# Designing a nanobody against CutA

The target is the divalent-cation tolerance protein CutA from unclassified Methanosarcinaceae, possibly a single domain of it. The site combines helical surface with residues near both ends of the chain.

Target sequence: MTNDSNTNYIFIYTTFPTKKSAKKTAQKLIEKKEIVSANIRKHTAIYTYAGKLHDEKEYGCIFKTREDKWKSVEAYVLKKHPYETPVLIKINIDESNSGFQNWVDENLTIIFNQ

Starting nanobody: QVQLVESGGGLVQAGDSLRLSCAASGLTSSFYHLGWFRQAPGREREFVASINSSGSTFYGTDSVKGRFAISRDNAKNTMYLQMNSLKPEDTAVYYCAAAVLQEGGDYEFYWGQGTQVTVSS

Computed backbone of the complex, before any changes:
């Protein structure tokens, strides 16, 4: 199986209220071969909601994958996410080294040729 | 109900070109992937090419890449396989397939009934 030279690699950014929920989601997506890895880090979120300023700890996740996985990852995360209105952001990767590209391609399913 | 109808098969000579079409109907989502498989007598069904909803293409073997080109027309829900420089070993029944994204991130798969391509030497 050969890939088209027009393949786009992406990050998907989202956040979770707990480390446990972030890890569970990432592990399942890796198991399903929808992402190759996840970076999970704790951070402080400062925002206004319902007229009130919030200062809370949460977990940011960067999922590393290919653009053809965006919609299936989105559909999975939206269905399972503990937040009612979670953020999911697709971040296009303009360039990456061939080692990264090969690693992604070796570890993700192709829809018809798993 | 999702239906896939292949057309464009036939008998041709080695070196000829042929264009297969697959018309999809009954789709419940705009997020679906399309592909071609083929099965020659006495052989297992093999992947030929696919095109995802974003237009990225994948090919099964190096012998197909460069000779075959897959494309899609989303306005018509139709996929095409342009087959050039046909060889007798390309003789097979060609099947259209669709993978339609479901809620929760899983795919449901659909198959056409196939169209015969015969390449004589």

All structures and binding effects here are inferred by computation, not observed. Numbering runs sequentially along each chain, without an antibody scheme.

Initially, the binder's His33, Phe37, Phe47 and Phe109 help surround target Phe112, while its CDR3 loop reaches target Lys32, Lys71 and Ser72. Each step mutates the reference, meaning the best design so far.

## Step 1: p.Ala97Gly

With p.Ala97Gly, the modelled interaction is essentially unchanged. Binder Ala97, at the base of CDR3, rests against target Phe112. Glycine only grazes that ring, and binder His33 loses contact with it too. The methyl group seems dispensable, but the reference keeps it.

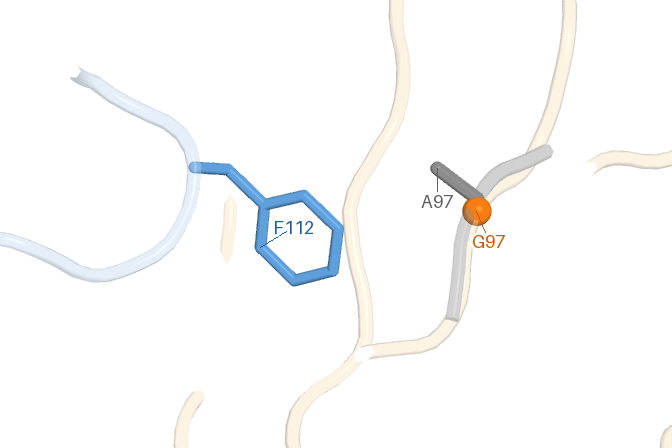
The p.Ala97Gly mutation beside target Phe112, with the old side chain gray, the new one orange and target residues blue. Only one of the repeated predictions is pictured each time, with dashes for its possible hydrogen bonds; the text follows the consensus of the predictions, so the two can differ.

## Step 2: p.Ala99Arg, p.Leu101Asp and p.Phe109Met

Together, p.Ala99Arg, p.Leu101Asp and p.Phe109Met are predicted to diminish binding. In CDR3, Ala99 and Phe109 meet target Phe112, and Leu101 lies against target Lys71 and Ser72. The variant has no reliable placement. Charges replacing nonpolar side chains may be responsible, as may the lost ring.

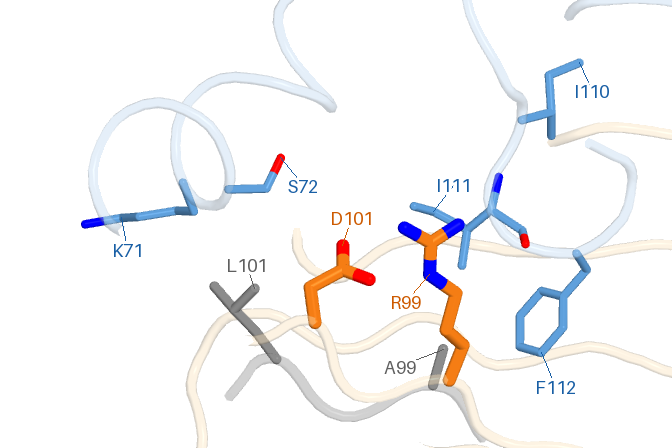
The p.Ala99Arg and p.Leu101Asp mutations overlaid on the earlier pose, near target Lys71, Ser72 and Phe112.

## Step 3: p.Gly105Tyr

The p.Gly105Tyr variant is less likely to bind, by the model. Gly105 of CDR3 skims target Ser72, Ala75 and Tyr76. With tyrosine the pose is uncertain; perhaps the ring lacks room against the helix, or the loop needs glycine's flexibility.

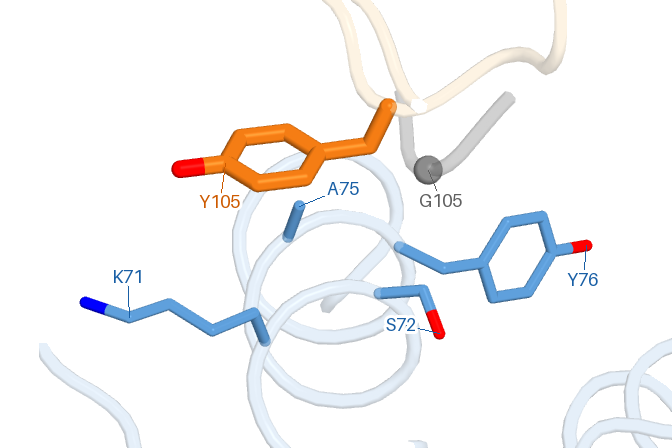
The p.Gly105Tyr mutation near target Lys71, Ser72, Ala75 and Tyr76.

## Step 4: p.Asp106Val

Introducing p.Asp106Val is expected to hurt. Asp106 in CDR3 forms a salt bridge with target Lys32, which uncharged valine cannot do. That loss is a plausible cause, although the variant cannot be positioned with confidence.

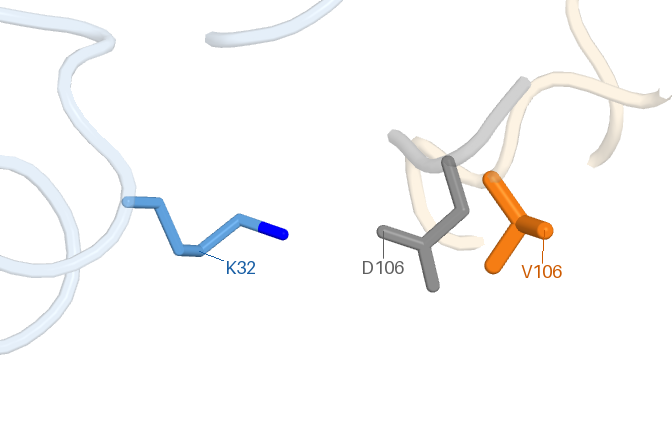
The p.Asp106Val mutation overlaid on the earlier pose, beside target Lys32.

## Step 5: p.Phe58Trp

With p.Phe58Trp, the modelled interaction gets stronger. In CDR2, phenylalanine touches target Asn3 and Ile110, whereas tryptophan lies against target Asp68. Binder Glu103 also gains contact with target Lys79. The larger, partly polar indole may better suit this mixed surface. This variant becomes the reference.

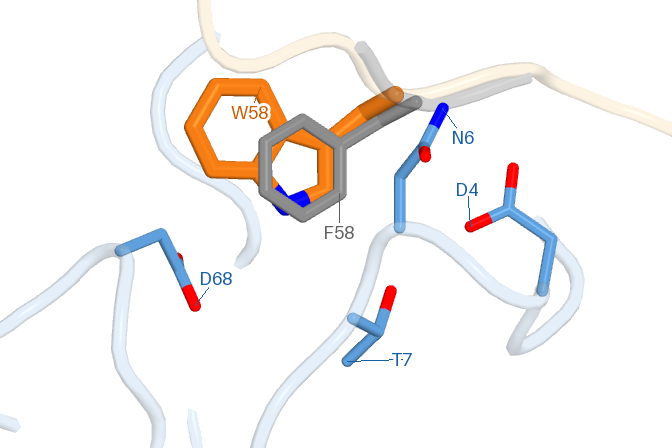
The p.Phe58Trp mutation near target Asp4, Asn6 and Asp68, with the old binder overlaid on the new pose.

## Step 6: p.Thr57Ile and p.Gly104Pro

The pair p.Thr57Ile and p.Gly104Pro is predicted to diminish binding sharply. Thr57 in CDR2 has no consistent target contact in this reference, and Gly104 in CDR3 only brushes target Ala75, Tyr76 and Lys79. No dependable pose emerges. Proline might distort the loop, but the contacts do not explain the drop.

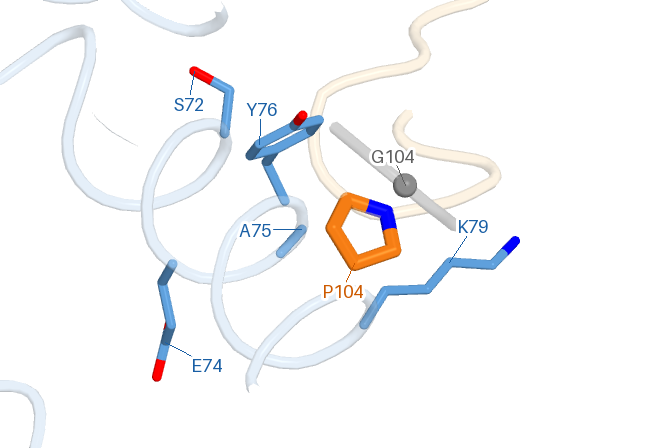
The p.Gly104Pro mutation overlaid on the earlier pose, near target Ala75, Tyr76 and Lys79.

## Step 7: p.Phe31Arg

By the model, p.Phe31Arg makes the nanobody far less likely to bind. Phe31 in CDR1 leans on target Lys71, whose long hydrocarbon stem suits an aromatic neighbor. Arginine would put one positive charge near another, though the unresolved pose leaves repulsion an inference.

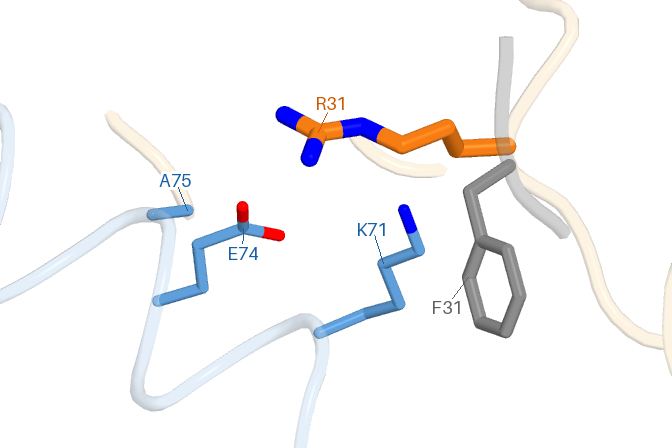
The p.Phe31Arg mutation overlaid on the earlier pose, near target Lys71, Glu74 and Ala75.

## Step 8: p.Phe31Tyr, p.Gly105Leu and p.Phe109His

Combining p.Phe31Tyr, p.Gly105Leu and p.Phe109His is expected to hurt, and the placement is doubtful. Tyrosine preserves a ring where the binder meets target Lys71. Leucine adds bulk by the target helix, echoing step 3, and histidine offers target Ile111 and Phe112 a smaller, more polar partner. Their effects cannot be separated.

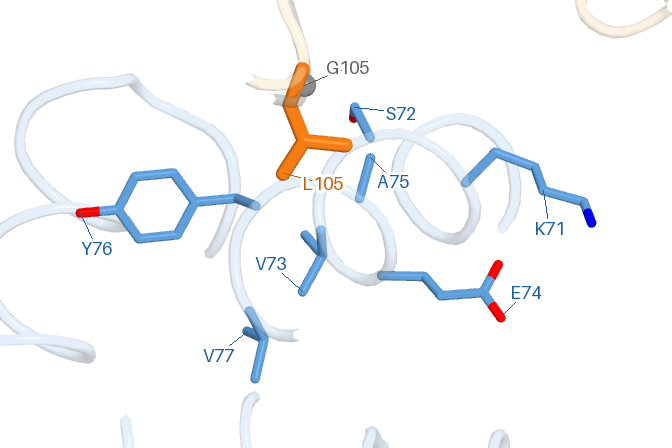
The p.Gly105Leu mutation overlaid on the earlier pose, near target Ser72, Ala75 and Tyr76.

## Step 9: p.Gly35Arg and p.Ala98Arg

The modelled interaction gets much weaker with p.Gly35Arg and p.Ala98Arg. Gly35 in CDR1 and Ala98 in CDR3 are tiny residues at the edge of contact with target Phe112. Long, charged replacements could crowd that ring or disturb the nanobody's fold; no trustworthy pose is available to tell.

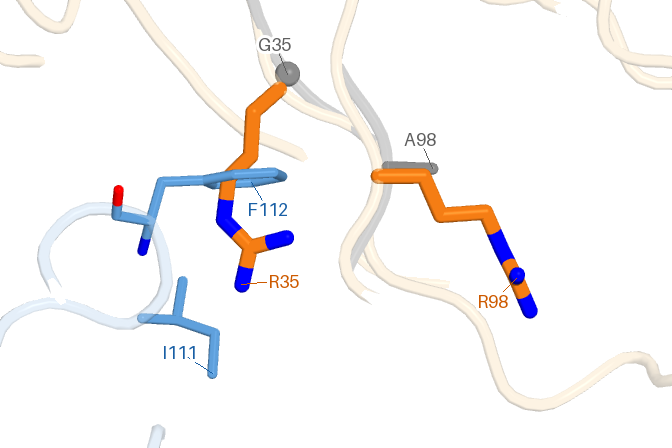
The p.Gly35Arg and p.Ala98Arg mutations overlaid on the earlier pose, near target Ile111 and Phe112.

## Step 10: p.Leu34Phe, p.Tyr59Lys and p.Phe109His

Jointly, p.Leu34Phe, p.Tyr59Lys and p.Phe109His are predicted to diminish binding. Leu34 in CDR1 scarcely reaches target Phe112, and Tyr59 in CDR2 grazes target Thr2 and Asp4. The new contacts are uncertain. Histidine again replaces a hydrophobic partner of target Ile111 and Phe112, making it a suspect, though never tested alone.

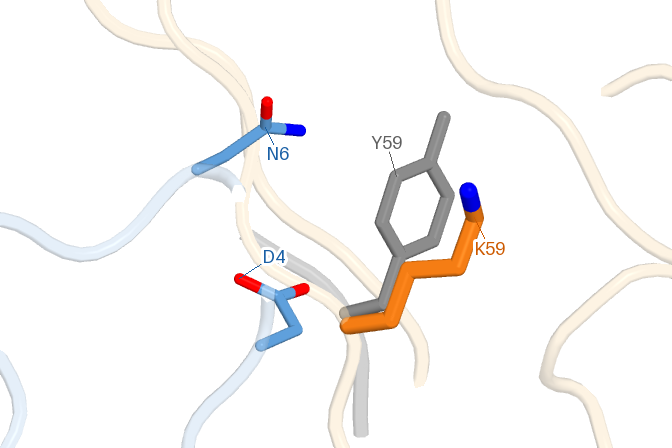
The p.Tyr59Lys mutation overlaid on the earlier pose, near target Asp4 and Asn6.

## Step 11: p.Phe31Tyr and p.Tyr59Trp

With p.Phe31Tyr and p.Tyr59Trp, the nanobody is more likely to bind, by the model. Tyr31 maintains the contact with target Lys71. Trp59 lightly touches target Met1 as well as Thr2 and Asp4, while binder Glu103 leaves target Lys79. These small shifts neither explain the gain nor assign it to one mutation. Both enter the reference.

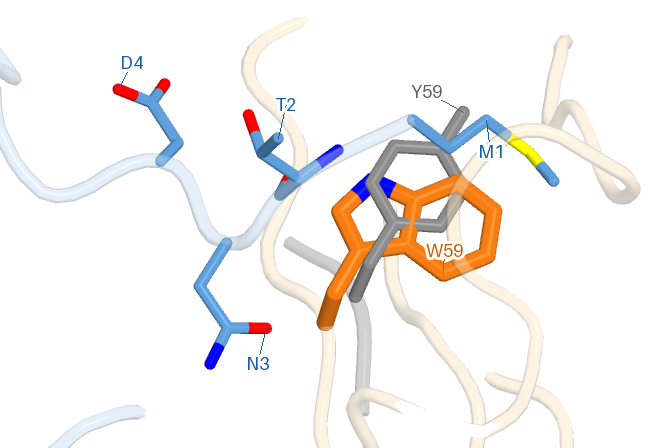
The p.Tyr59Trp mutation beside target Met1 through Asp4, with the old binder overlaid on the new pose.

## Step 12: p.Phe109Tyr

On its own, p.Phe109Tyr is expected to make little difference. The ring stays against target Phe112 but loses Ile111, and binder Glu103 regains target Lys79. The hydroxyl seems tolerated without finding a hydrogen-bond partner on the target. The reference stands.

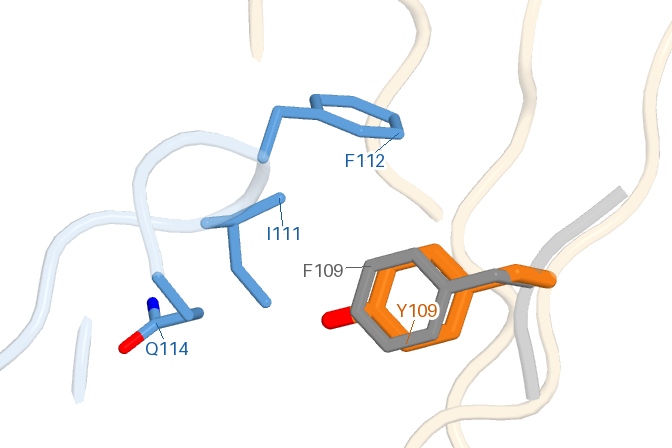
The p.Phe109Tyr mutation near target Ile111, Phe112 and Gln114.

## Step 13: p.Ser50Gly, p.Asn52Asp and p.Phe109Tyr

The combination of p.Ser50Gly, p.Asn52Asp and p.Phe109Tyr is predicted to boost binding. In CDR2, position 50 trades packing against target Phe112 for a glancing contact with Ile111. Position 52, still just touching target Asp68, also brushes Ile111. Tyr109 lies against target Phe112 and now hydrogen-bonds to Asn113.

Binder Trp58 gains target Arg66 and Ile111, binder Phe47 shifts from Phe112 to Gln114, and binder Ala99 and Tyr107 release Ile111. Since Tyr109 alone is neutral, the CDR2 mutations probably matter, perhaps by letting the target's tail settle differently. All three join the reference.

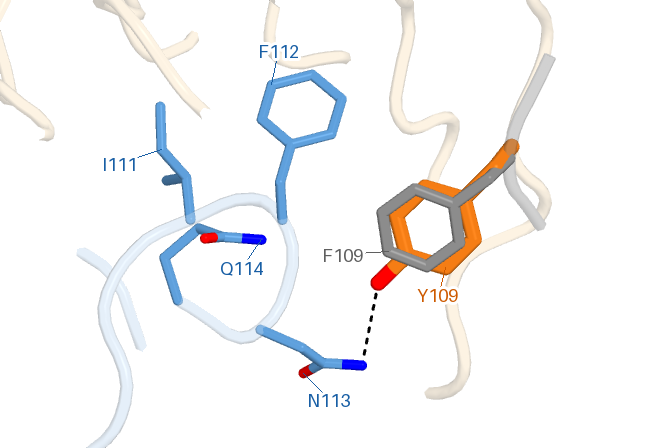
The p.Phe109Tyr mutation beside target Ile111, Phe112, Asn113 and Gln114.

## Step 14: p.Ala98Pro and p.Leu101Ile

Introducing p.Ala98Pro and p.Leu101Ile is expected to hurt badly. Ala98 sits near target Phe112, and Leu101 against target Lys71 and Ser72. The variant docks differently: Pro98 makes a backbone hydrogen bond to target Tyr49, while Ile101 makes one to target Tyr47 and rests on Tyr49. Proline and beta-branched isoleucine both restrict the backbone, so CDR3 may no longer fit its original site.

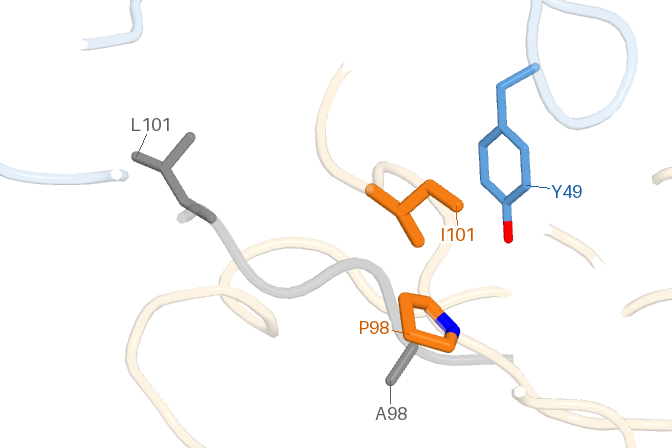
The p.Leu101Ile and p.Ala98Pro mutations near target Tyr49, with the old binder overlaid on the new pose.

## Step 15: p.Ala97Asp and p.Tyr109Phe

Under p.Ala97Asp and p.Tyr109Phe, the modelled interaction gets far weaker. Asp97 hardly meets target Phe112. Phe109 leaves that ring and touches target Asn113 without the hydrogen bond. Binder Trp58 exchanges target Ile110 and Ile111 for Phe112, and binder Phe47 exchanges Gln114 for Met1 and Phe112. Because Gly97 and Phe109 are each tolerated earlier, a charge in this nonpolar pocket is the likelier cause, although the missing hydroxyl may contribute.

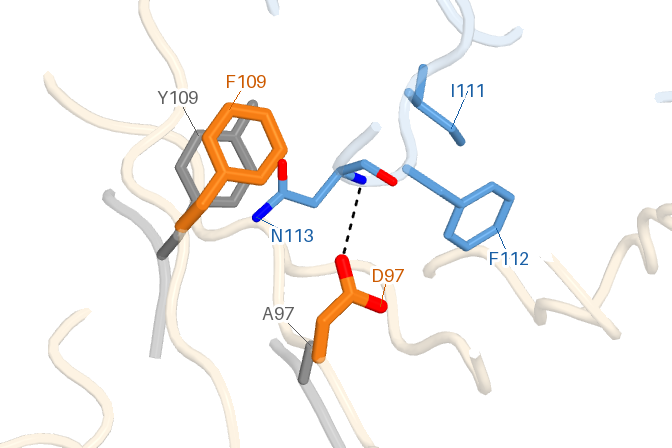
The p.Tyr109Phe and p.Ala97Asp mutations near target Ile111, Phe112 and Asn113.

## Step 16: p.Leu34Lys, p.Gly104Arg and p.Asp106Asn

A variant carrying p.Leu34Lys, p.Gly104Arg and p.Asp106Asn is much less likely to bind, by the model, and has no credible pose. Lysine replaces a hydrophobic residue bordering target Ile111 and Phe112, arginine brings positive charge toward target Lys79, and asparagine cannot keep the salt bridge to target Lys32. Any of these could contribute.

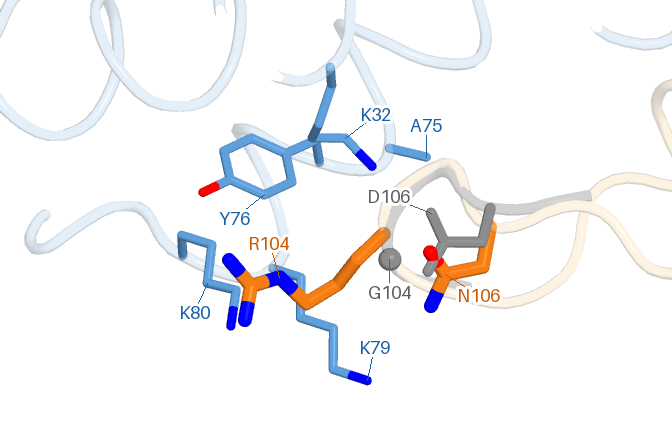
The p.Gly104Arg and p.Asp106Asn mutations overlaid on the earlier pose, near target Lys32, Tyr76 and Lys79.

## The resulting design

The best design comes from step 13 and carries p.Phe31Tyr, p.Ser50Gly, p.Asn52Asp, p.Phe58Trp, p.Tyr59Trp and p.Phe109Tyr. It is predicted to bind far better than the starting nanobody, with moderate confidence in the interface.

Final sequence: QVQLVESGGGLVQAGDSLRLSCAASGLTSSYYHLGWFRQAPGREREFVAGIDSSGSTWWGTDSVKGRFAISRDNAKNTMYLQMNSLKPEDTAVYYCAAAVLQEGGDYEYYWGQGTQVTVSS

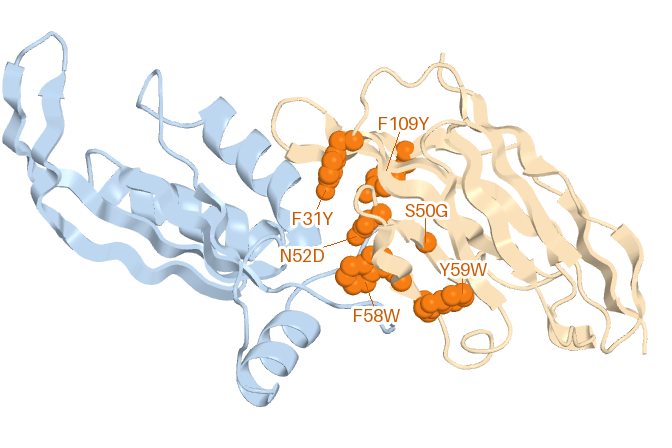
The whole final complex, with the target pale blue, the binder pale orange and side chains that differ from the start as orange spheres.

## What this target wants from a binder

The predictions favor a largely nonpolar pocket for target Phe112, lined by binder His33, Phe37, Ala97, Ala99 and Tyr109. In the company of Gly50 and Asp52, Tyr109 also hydrogen-bonds to target Asn113.

They favor large aromatics in CDR2. Trp58, the clearest single gain, spans target Asn3, Arg66, Asp68, Ile110 and Ile111, while Trp59 lies along the target's N-terminus. On the helical side, the preferred binder has an aromatic at 31 against target Lys71, leucine at 101, glycines at 104 and 105, and Asp106 paired with target Lys32.

The predictions argue against arginine at binder position 31, bulk at 105 and loss of the acid at 106. Charges around the Phe112 pocket and prolines in CDR3 also look unfavorable, though that evidence comes only from combined mutations.